# Fitting a minibinder to a helix and strand of a plasmid stabilization protein

This site poses a problem of mixed chemistry. On the target, a plasmid stabilization protein from Flavobacterium, aromatic and aliphatic side chains lie among charged ones along a helical face, with a strand alongside. A binder has to cover the nonpolar surface while leaving the polar groups either partnered or wet. The candidate is an 80-residue helical minibinder. All structures and binding outcomes here come from computation, and none has been measured.

Target sequence: MPLEKLLIKWSDEAIADLRSIYYNLLERNSEETSLKIRSEIFSAPKQIVFPEQFQIDEIYNKYRRVIIRNYKVLYTADDRTIKIATVINCYQDSSKK

Starting binder: FVEMTPERGREFFDSHRQVAHRAKAIFEEVAREEASGEEAERLAERAFHRGLSRVATRIEEGASEEELKALVREILREVQ

In silico complex, binder last:
């Protein structure tokens, strides 16, 4: 159990990214699978229990990143707050091809 | 930046589902203008998988029903 729970906040851009990801998932998957994957991405930041826990992203190098499936959840953090800046789809494949 | 409480998350994500369902209905309606029965259903499905993201985005931007149908007709041409 983490010693202190960080507050997670999402930018408007990151919310819009989740929206776009959901529509793209629906193009290739059932609604059930699409909702599940969106939920996994939305929940991934809960893994962050201290600011420097995850690596700085090699491409978007002012942000740290949590990786879930083929998605990067890019964030900054201070001692109290995690700010989710954007969600990146590394490629358009939601299946195990 | 906003805190995504469980209630706020449900509200955002329910709205995304409503947009997707509306888009699907438009694909089905326009496909029935160009084909019938099972053929219209297959056409709508192919177009949905081709262009849902474009139509959903325009819905969120407030595009009129006429504009949405025009976009769907373009997508139908792409899959035919």
């Amino acid at each position: 159990m983490p010693l202190e729970k960080l507050l997670i906040k999402w930018s408007d851009e990151a919310i819009a990214d989740l929206r776009s990801i959901y529509y793209n998932l629906l193009e290739r998957n059932s609604e059930e699978t699409s909702l599940k994957i969106r939920s996994e991405i939305f929940s991934a930041p809960k893994q962050i229990v201290f600011p420097e826990q995850f690596q700085i992203d090699e491409i978007y190098n002012k942000y740290r990143r949590v990786i879930i499936r083929n998605y990067k959840v890019l964030y900054t953090a201070d001692d109290r707050t995690i700010k989710i800046a954007t969600v990146i789809n590394c490629y358009q494949d939601s299946s195990k091809k | 930046f906003v805190e995504m409480t469980p209630e706020r998350g449900r509200e955002f994500f329910d709205s995304h589902r409503q947009v997707a369902h509306r888009a699907k209905a438009i694909f089905e309606e326009v496909a029935r203008e160009e084909a019938s029965g099972e053929e219209a259903e297959r056409l709508a499905e192919r177009a949905f998988h081709r262009g849902l993201s474009r139509v959903a985005t325009r819905i969120e931007e407030g595009a009129s029903e006429e504009e949405l149908k025009a976009l769907v007709r373009e997508i139908l041409r792409e899959v035919q």

## The helical face and its edges

Trial 1 changes binder Phe12 to Asp and His21 to Tyr, both in the first helix. Phe12 rests against target Ile15, and His21 hydrogen-bonds to target Glu31. By the model, the variant is far less likely to bind than its parent, the best design so far. No reliable pose emerges. A carboxylate beside isoleucine is a plausible cost, but either substitution could be responsible.

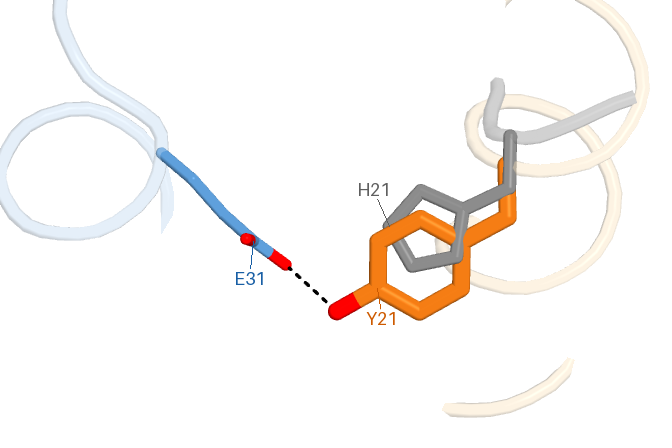
His21 to Tyr is shown near target Glu31, with the old side chain gray, the new one orange and the target residue blue. The close-ups each come from a single predicted structure, whose polar contacts are dashed; the description keeps to bonds found in a majority of the models.

Trial 2 changes Phe1 to Gln in the binder's N-terminal loop and Phe48 to Leu in its second helix. Phe1 covers target Lys9, Trp10, Ser11, Lys83 and Ile84, while Phe48 meets target Leu26. The result is inferior by the score. Gln1 finds no lasting partner, Leu48 only grazes target Leu26 and Glu27, and binder Leu52 loses target Tyr23. Thinner packing probably explains the decline.

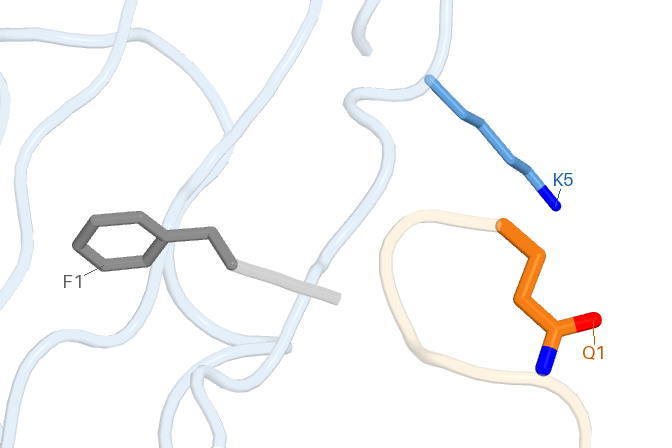
Phe1 to Gln is shown with target Lys5, the old binder overlaid on the new pose.

Trial 3 changes Ser53 to His in the second helix, where serine hydrogen-bonds to target Glu27. The model finds this variant more likely to bind, and it becomes the parent. His53 keeps the backbone hydrogen bond to Glu27, lies against target Ser20, Tyr23 and Asn24, and hydrogen-bonds to Ser20 and Asn24. The reach of its polar ring seems to outweigh a lost contact between binder Leu52 and Glu27.

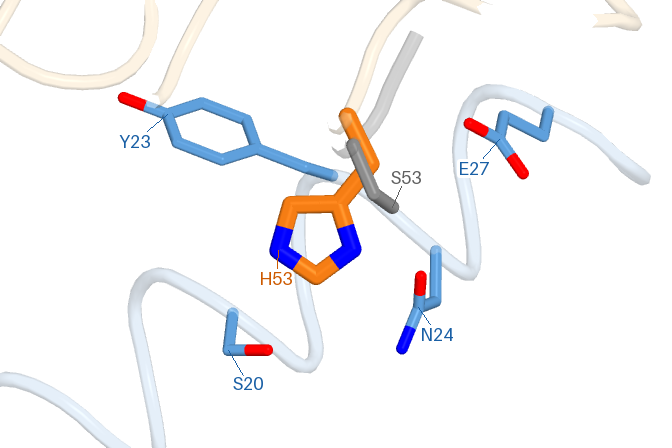
Ser53 to His is shown with target Ser20, Tyr23, Asn24 and Glu27.

Trial 4 makes three second-helix substitutions: Arg42 to Glu, His53 to Arg and Glu60 to Gln. Arg42 has no stable target partner, His53 holds the contacts just described, and Glu60 forms a salt bridge with target Arg19 and a hydrogen bond with Tyr23. By the score, the variant is far inferior. Glu42 stays unengaged, Arg53 loses target Ser20 and the hydrogen bond to Asn24, and Gln60 hydrogen-bonds to both old partners without pairing charges. The losses at 53 and 60 may both contribute.

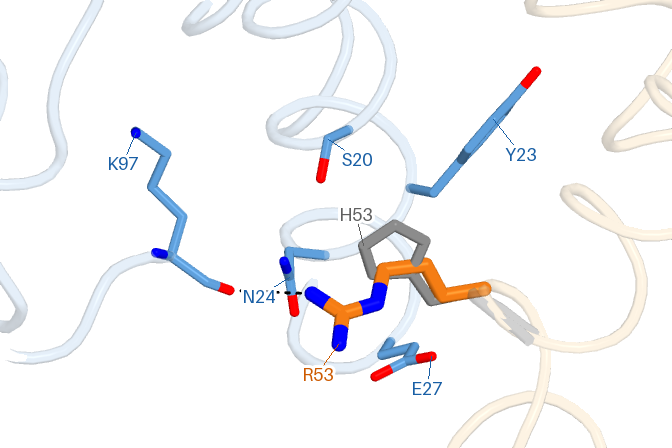
His53 to Arg is shown with target Ser20, Tyr23, Asn24, Glu27 and Lys97.

Trial 5 changes Arg17 to Trp in the first helix and Ala56 to Pro in the second. Arg17 pairs with target Glu31 and leans on Leu35, while Ala56 touches target Tyr23. Binding is much less likely, by the model, which cannot place the binder with confidence. Tryptophan cannot keep the salt bridge, and proline may distort the helix.

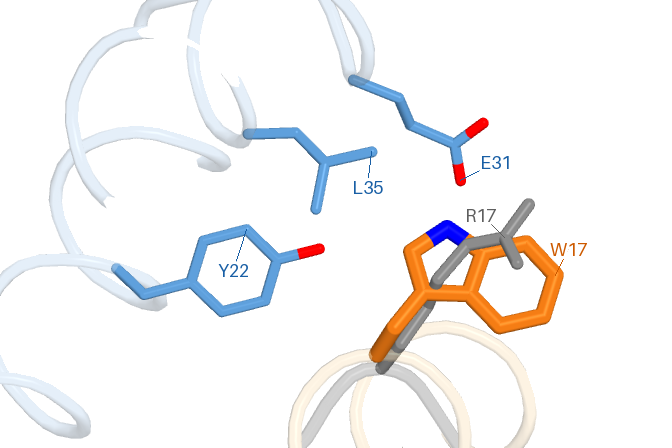
Arg17 to Trp is shown with target Tyr22, Glu31 and Leu35.

Trial 6 changes Thr57 to Asp at a second-helix position with no persistent target contact. It proves superior by the score and is carried forward. Asp57 merely brushes target Tyr23, so the contacts in this pose do not explain the gain.

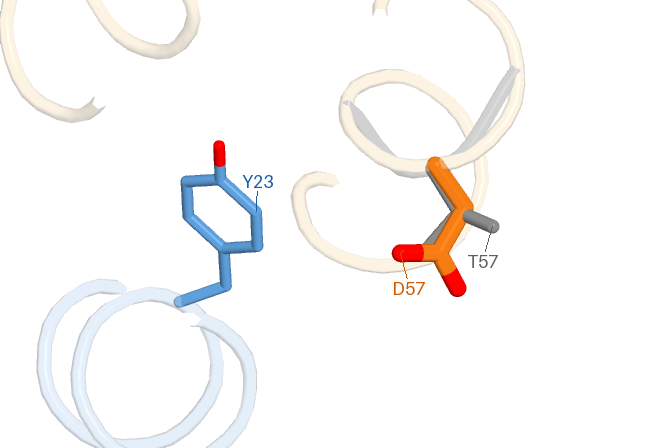
Thr57 to Asp is shown beside target Tyr23.

## The N-terminal loop and the hydrophobic patch

Trial 7 changes Thr5 to Ser in the loop, Phe13 to Leu in the first helix and His49 to Arg in the second. Thr5 has no regular partner, Phe13 sits on target Leu18, Arg38 and Phe42, and His49 touches target Glu27 and hydrogen-bonds to its backbone. The combination is more likely to bind, by the model, and all three substitutions stay.

Leu13 and Arg49 retain those partners, Leu13 adds a backbone hydrogen bond to Arg38, and Ser5 skims target Ile8. Binder Phe1 releases target Lys9, Trp10 and Lys83, while binder Val2 gains a main-chain hydrogen bond with target Asp12 and binder Glu3 reaches Lys83. This reseating of the loop may supply the benefit, though no single substitution can be credited.

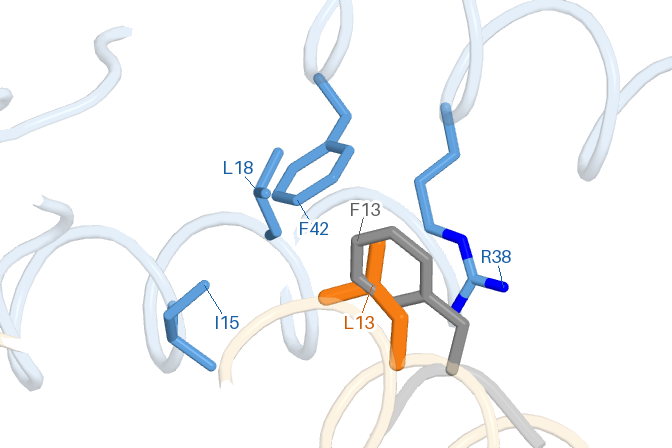
Phe13 to Leu is shown with target Ile15, Leu18, Arg38 and Phe42.

Trial 8 changes Phe1 to Met and Arg49 to Gln. Phe1 now touches target Ser11 and Ala85, and Arg49 holds the backbone of target Glu27. The pair is superior by the score and gives the new parent. Met1 keeps Ser11, Gln49 keeps the hydrogen bond, and binder Ala20 gains contact with target Tyr23. His, Arg and Gln all make the bond from position 49, so it evidently needs no positive charge. The source of the gain is uncertain.

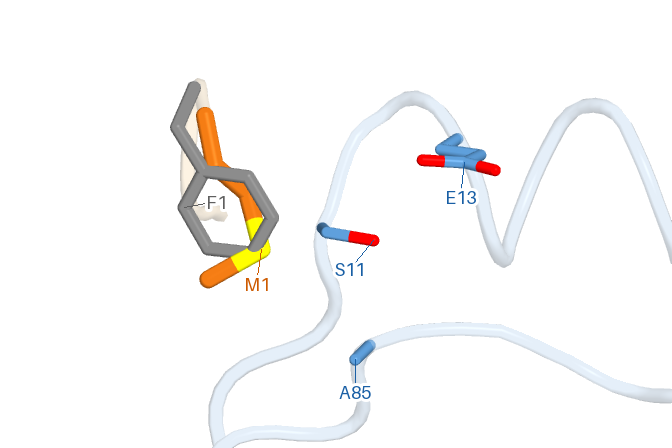
Phe1 to Met is shown with target Ser11, Glu13 and Ala85.

Trial 9 changes Pro6 to Leu at the start of the first helix, with Phe48 to Ile and Glu60 to Leu. The old residues engage target Ile8, Leu26 and Arg19, respectively. The model rates binding far less likely and yields no dependable pose. Leucine cannot replace the Glu60 salt bridge, although altered packing at the other positions could also matter.

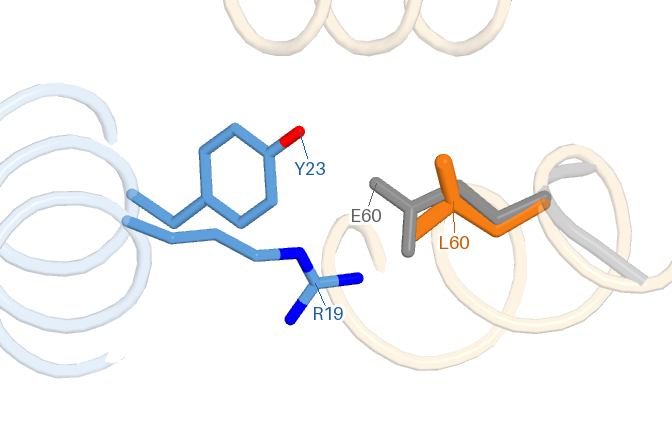
Glu60 to Leu is shown with target Arg19 and Tyr23, the variant overlaid on the parent's pose.

Trial 10 changes Val2 to Ile, Arg10 to Thr and Leu52 to Phe. Val2 pairs with the backbone of target Asp12. Arg10, in the first helix, lies on target Phe42 near the like-charged Lys46, and Leu52, in the second, contacts target Tyr23 and Leu26. This variant is far inferior by the score, and its placement is uncertain. Phenylalanine may crowd the helical contact, and threonine may be too short to reach Phe42.

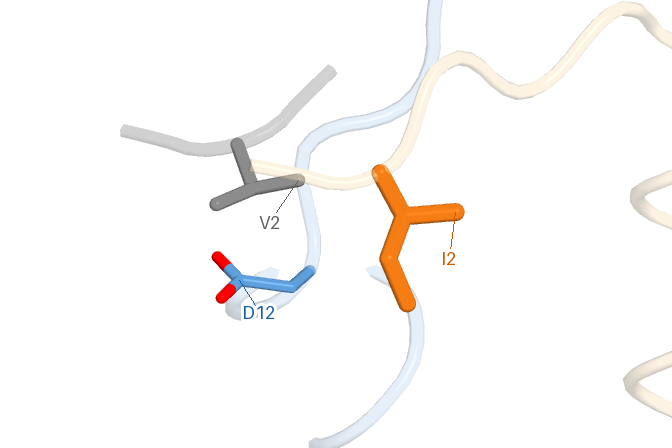
Val2 to Ile is shown with target Asp12, the variant overlaid on the parent's pose.

Trial 11 changes Val2 to His, His16 to Ile and Leu52 to Phe. Val2 and Leu52 have the partners just described, and first-helix His16 lies against target Arg19 and Tyr23, with a backbone hydrogen bond to the latter. By the model, binding becomes much less likely, with no trustworthy pose. Phe52 is shared with the previous trial, which makes it a suspect, but both trials also alter Val2.

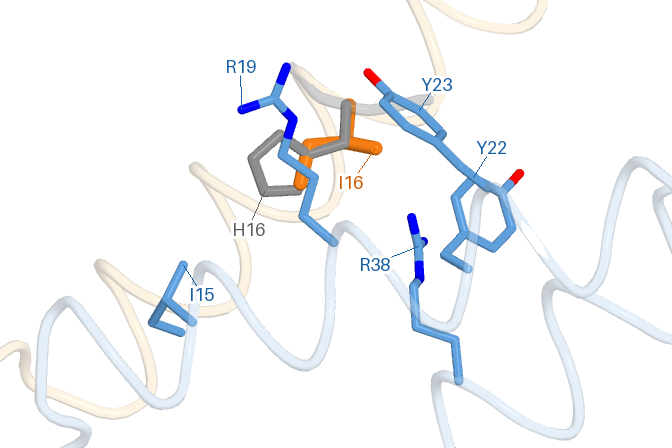
His16 to Ile is shown with target Ile15, Arg19, Tyr22, Tyr23 and Arg38.

Trial 12 changes His21 to Pro, Gln49 to Tyr and Glu60 to Lys. The old residues make polar contacts with target Glu31, Glu27 and Arg19, respectively. The score marks the variant as far inferior, and no pose is convincing. Proline within a helix and lysine facing arginine are both plausible liabilities.

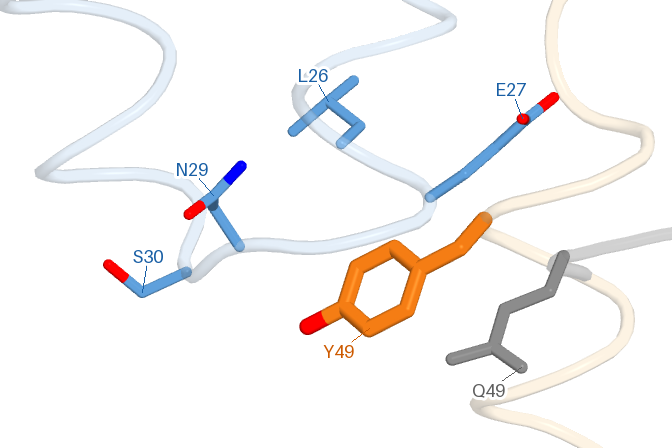
Gln49 to Tyr is shown with target Leu26, Glu27, Asn29 and Ser30, the variant overlaid on the parent's pose.

Trial 13 changes Arg10 to Val and Leu13 to Ile. Both old residues touch target Phe42, and Leu13 also meets target Leu18 and Arg38. The variant is far less likely to bind, by the model. Val10 loses steady contact and Ile13 keeps only Arg38. The loop lets go of target Asp12 and Lys83, though new contacts form elsewhere with target Leu18, Arg19 and Tyr22. Side chains that branch close to the backbone probably cover Phe42 poorly, and they also tend to disfavor helices.

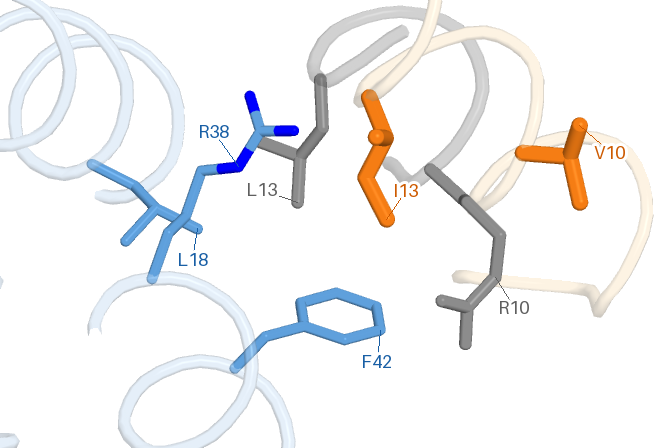
Leu13 to Ile and Arg10 to Val are shown with target Leu18, Arg38 and Phe42.

## Around target Arg19

Trial 14 changes Asp57 to Gln. In the current parent, Asp57 forms a salt bridge with target Arg19. This single substitution is far inferior by the score and leaves the pose unresolved. Aspartate outperforms both neutral alternatives, threonine and glutamine, which suggests that its charge matters.

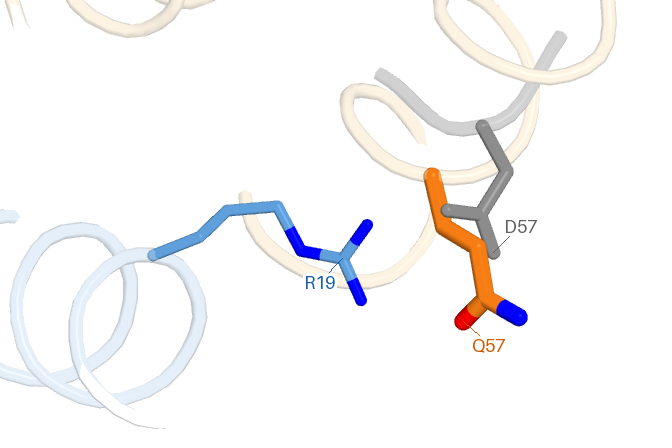
Asp57 to Gln is shown with target Arg19.

Trial 15 changes Glu60 to Arg, replacing the other salt-bridge partner of target Arg19. The model finds binding much less likely. The binder adopts a different pose, with Arg60 against target Leu3. Repulsion from Arg19 is a reasonable inference, but losing the acid may be enough, since variants carrying neutral Gln or Leu here among other substitutions also fare poorly.

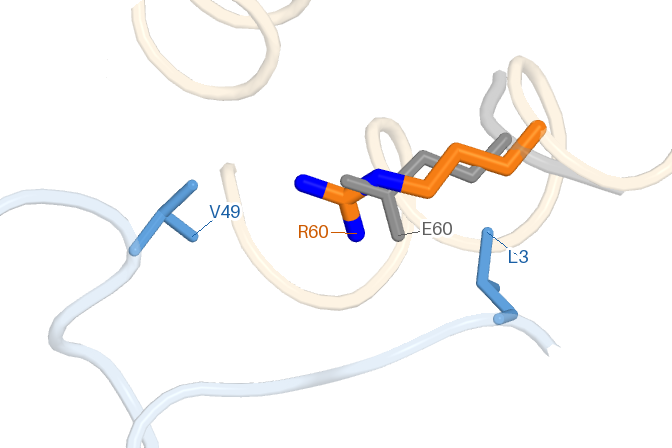
Glu60 to Arg is shown with target Leu3 and Val49, the old binder overlaid on the new pose.

## The binder's N-terminus

Trial 16 changes Met1 to Gln, where methionine rests on target Ser11. The variant is about level by the score, and the parent is retained. Gln1 lightly touches target Ser11, Asp12 and Glu13. With the following loop residues holding the target, this side chain seems to matter little. Trial 2 differs in that Gln1 replaces a well-packed phenylalanine and comes with a second substitution.

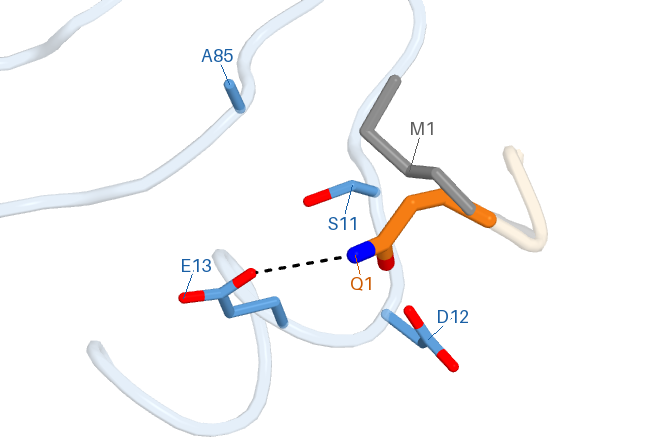
Met1 to Gln is shown with target Ser11, Asp12, Glu13 and Ala85.

## The whole interface

The best design comes from trial 8. It carries Met1, Ser5, Leu13, Gln49, His53 and Asp57, is far superior to the start by the score, and has a confidently predicted interface.

Final binder: MVEMSPERGREFLDSHRQVAHRAKAIFEEVAREEASGEEAERLAERAFQRGLHRVADRIEEGASEEELKALVREILREVQ

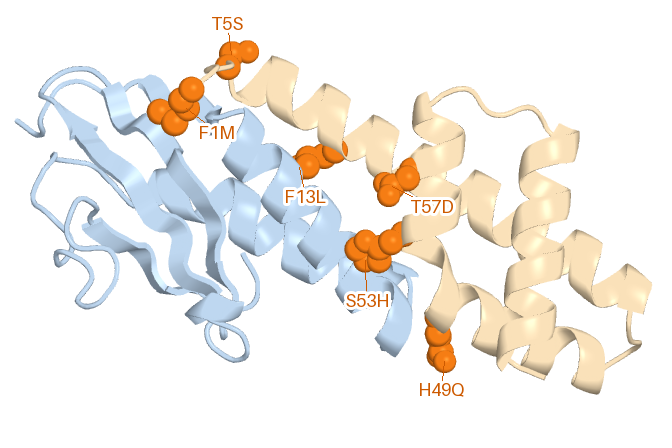
The final complex shows the target in pale blue and the binder in pale orange, with side chains that differ from the start as orange spheres.

The predictions most clearly favor acids at binder positions 57 and 60, facing target Arg19, and histidine at 53 against target Ser20, Tyr23 and Asn24. Single substitutions support each of these choices.

With less certainty, they favor binder Leu13 and a long side chain at 10 over target Phe42, binder Phe12 on target Ile15, and binder Phe48 and Leu52 around target Leu26. Binder His16, Ala20 and Ala56 help surround target Tyr23. Hydrogen-bond donors at 21 and 49 suit target Glu31 and the Glu27 backbone, while binder Val2 and Met4 pair their main chains with target Asp12 and Trp10. Position 1 accepts Met or Gln.

The predictions disfavor removing or reversing the negative charge near Arg19. The combined substitutions also caution against proline within the helices, β-branched residues at 10 and 13, an acid at 12 and a bulky ring at 52.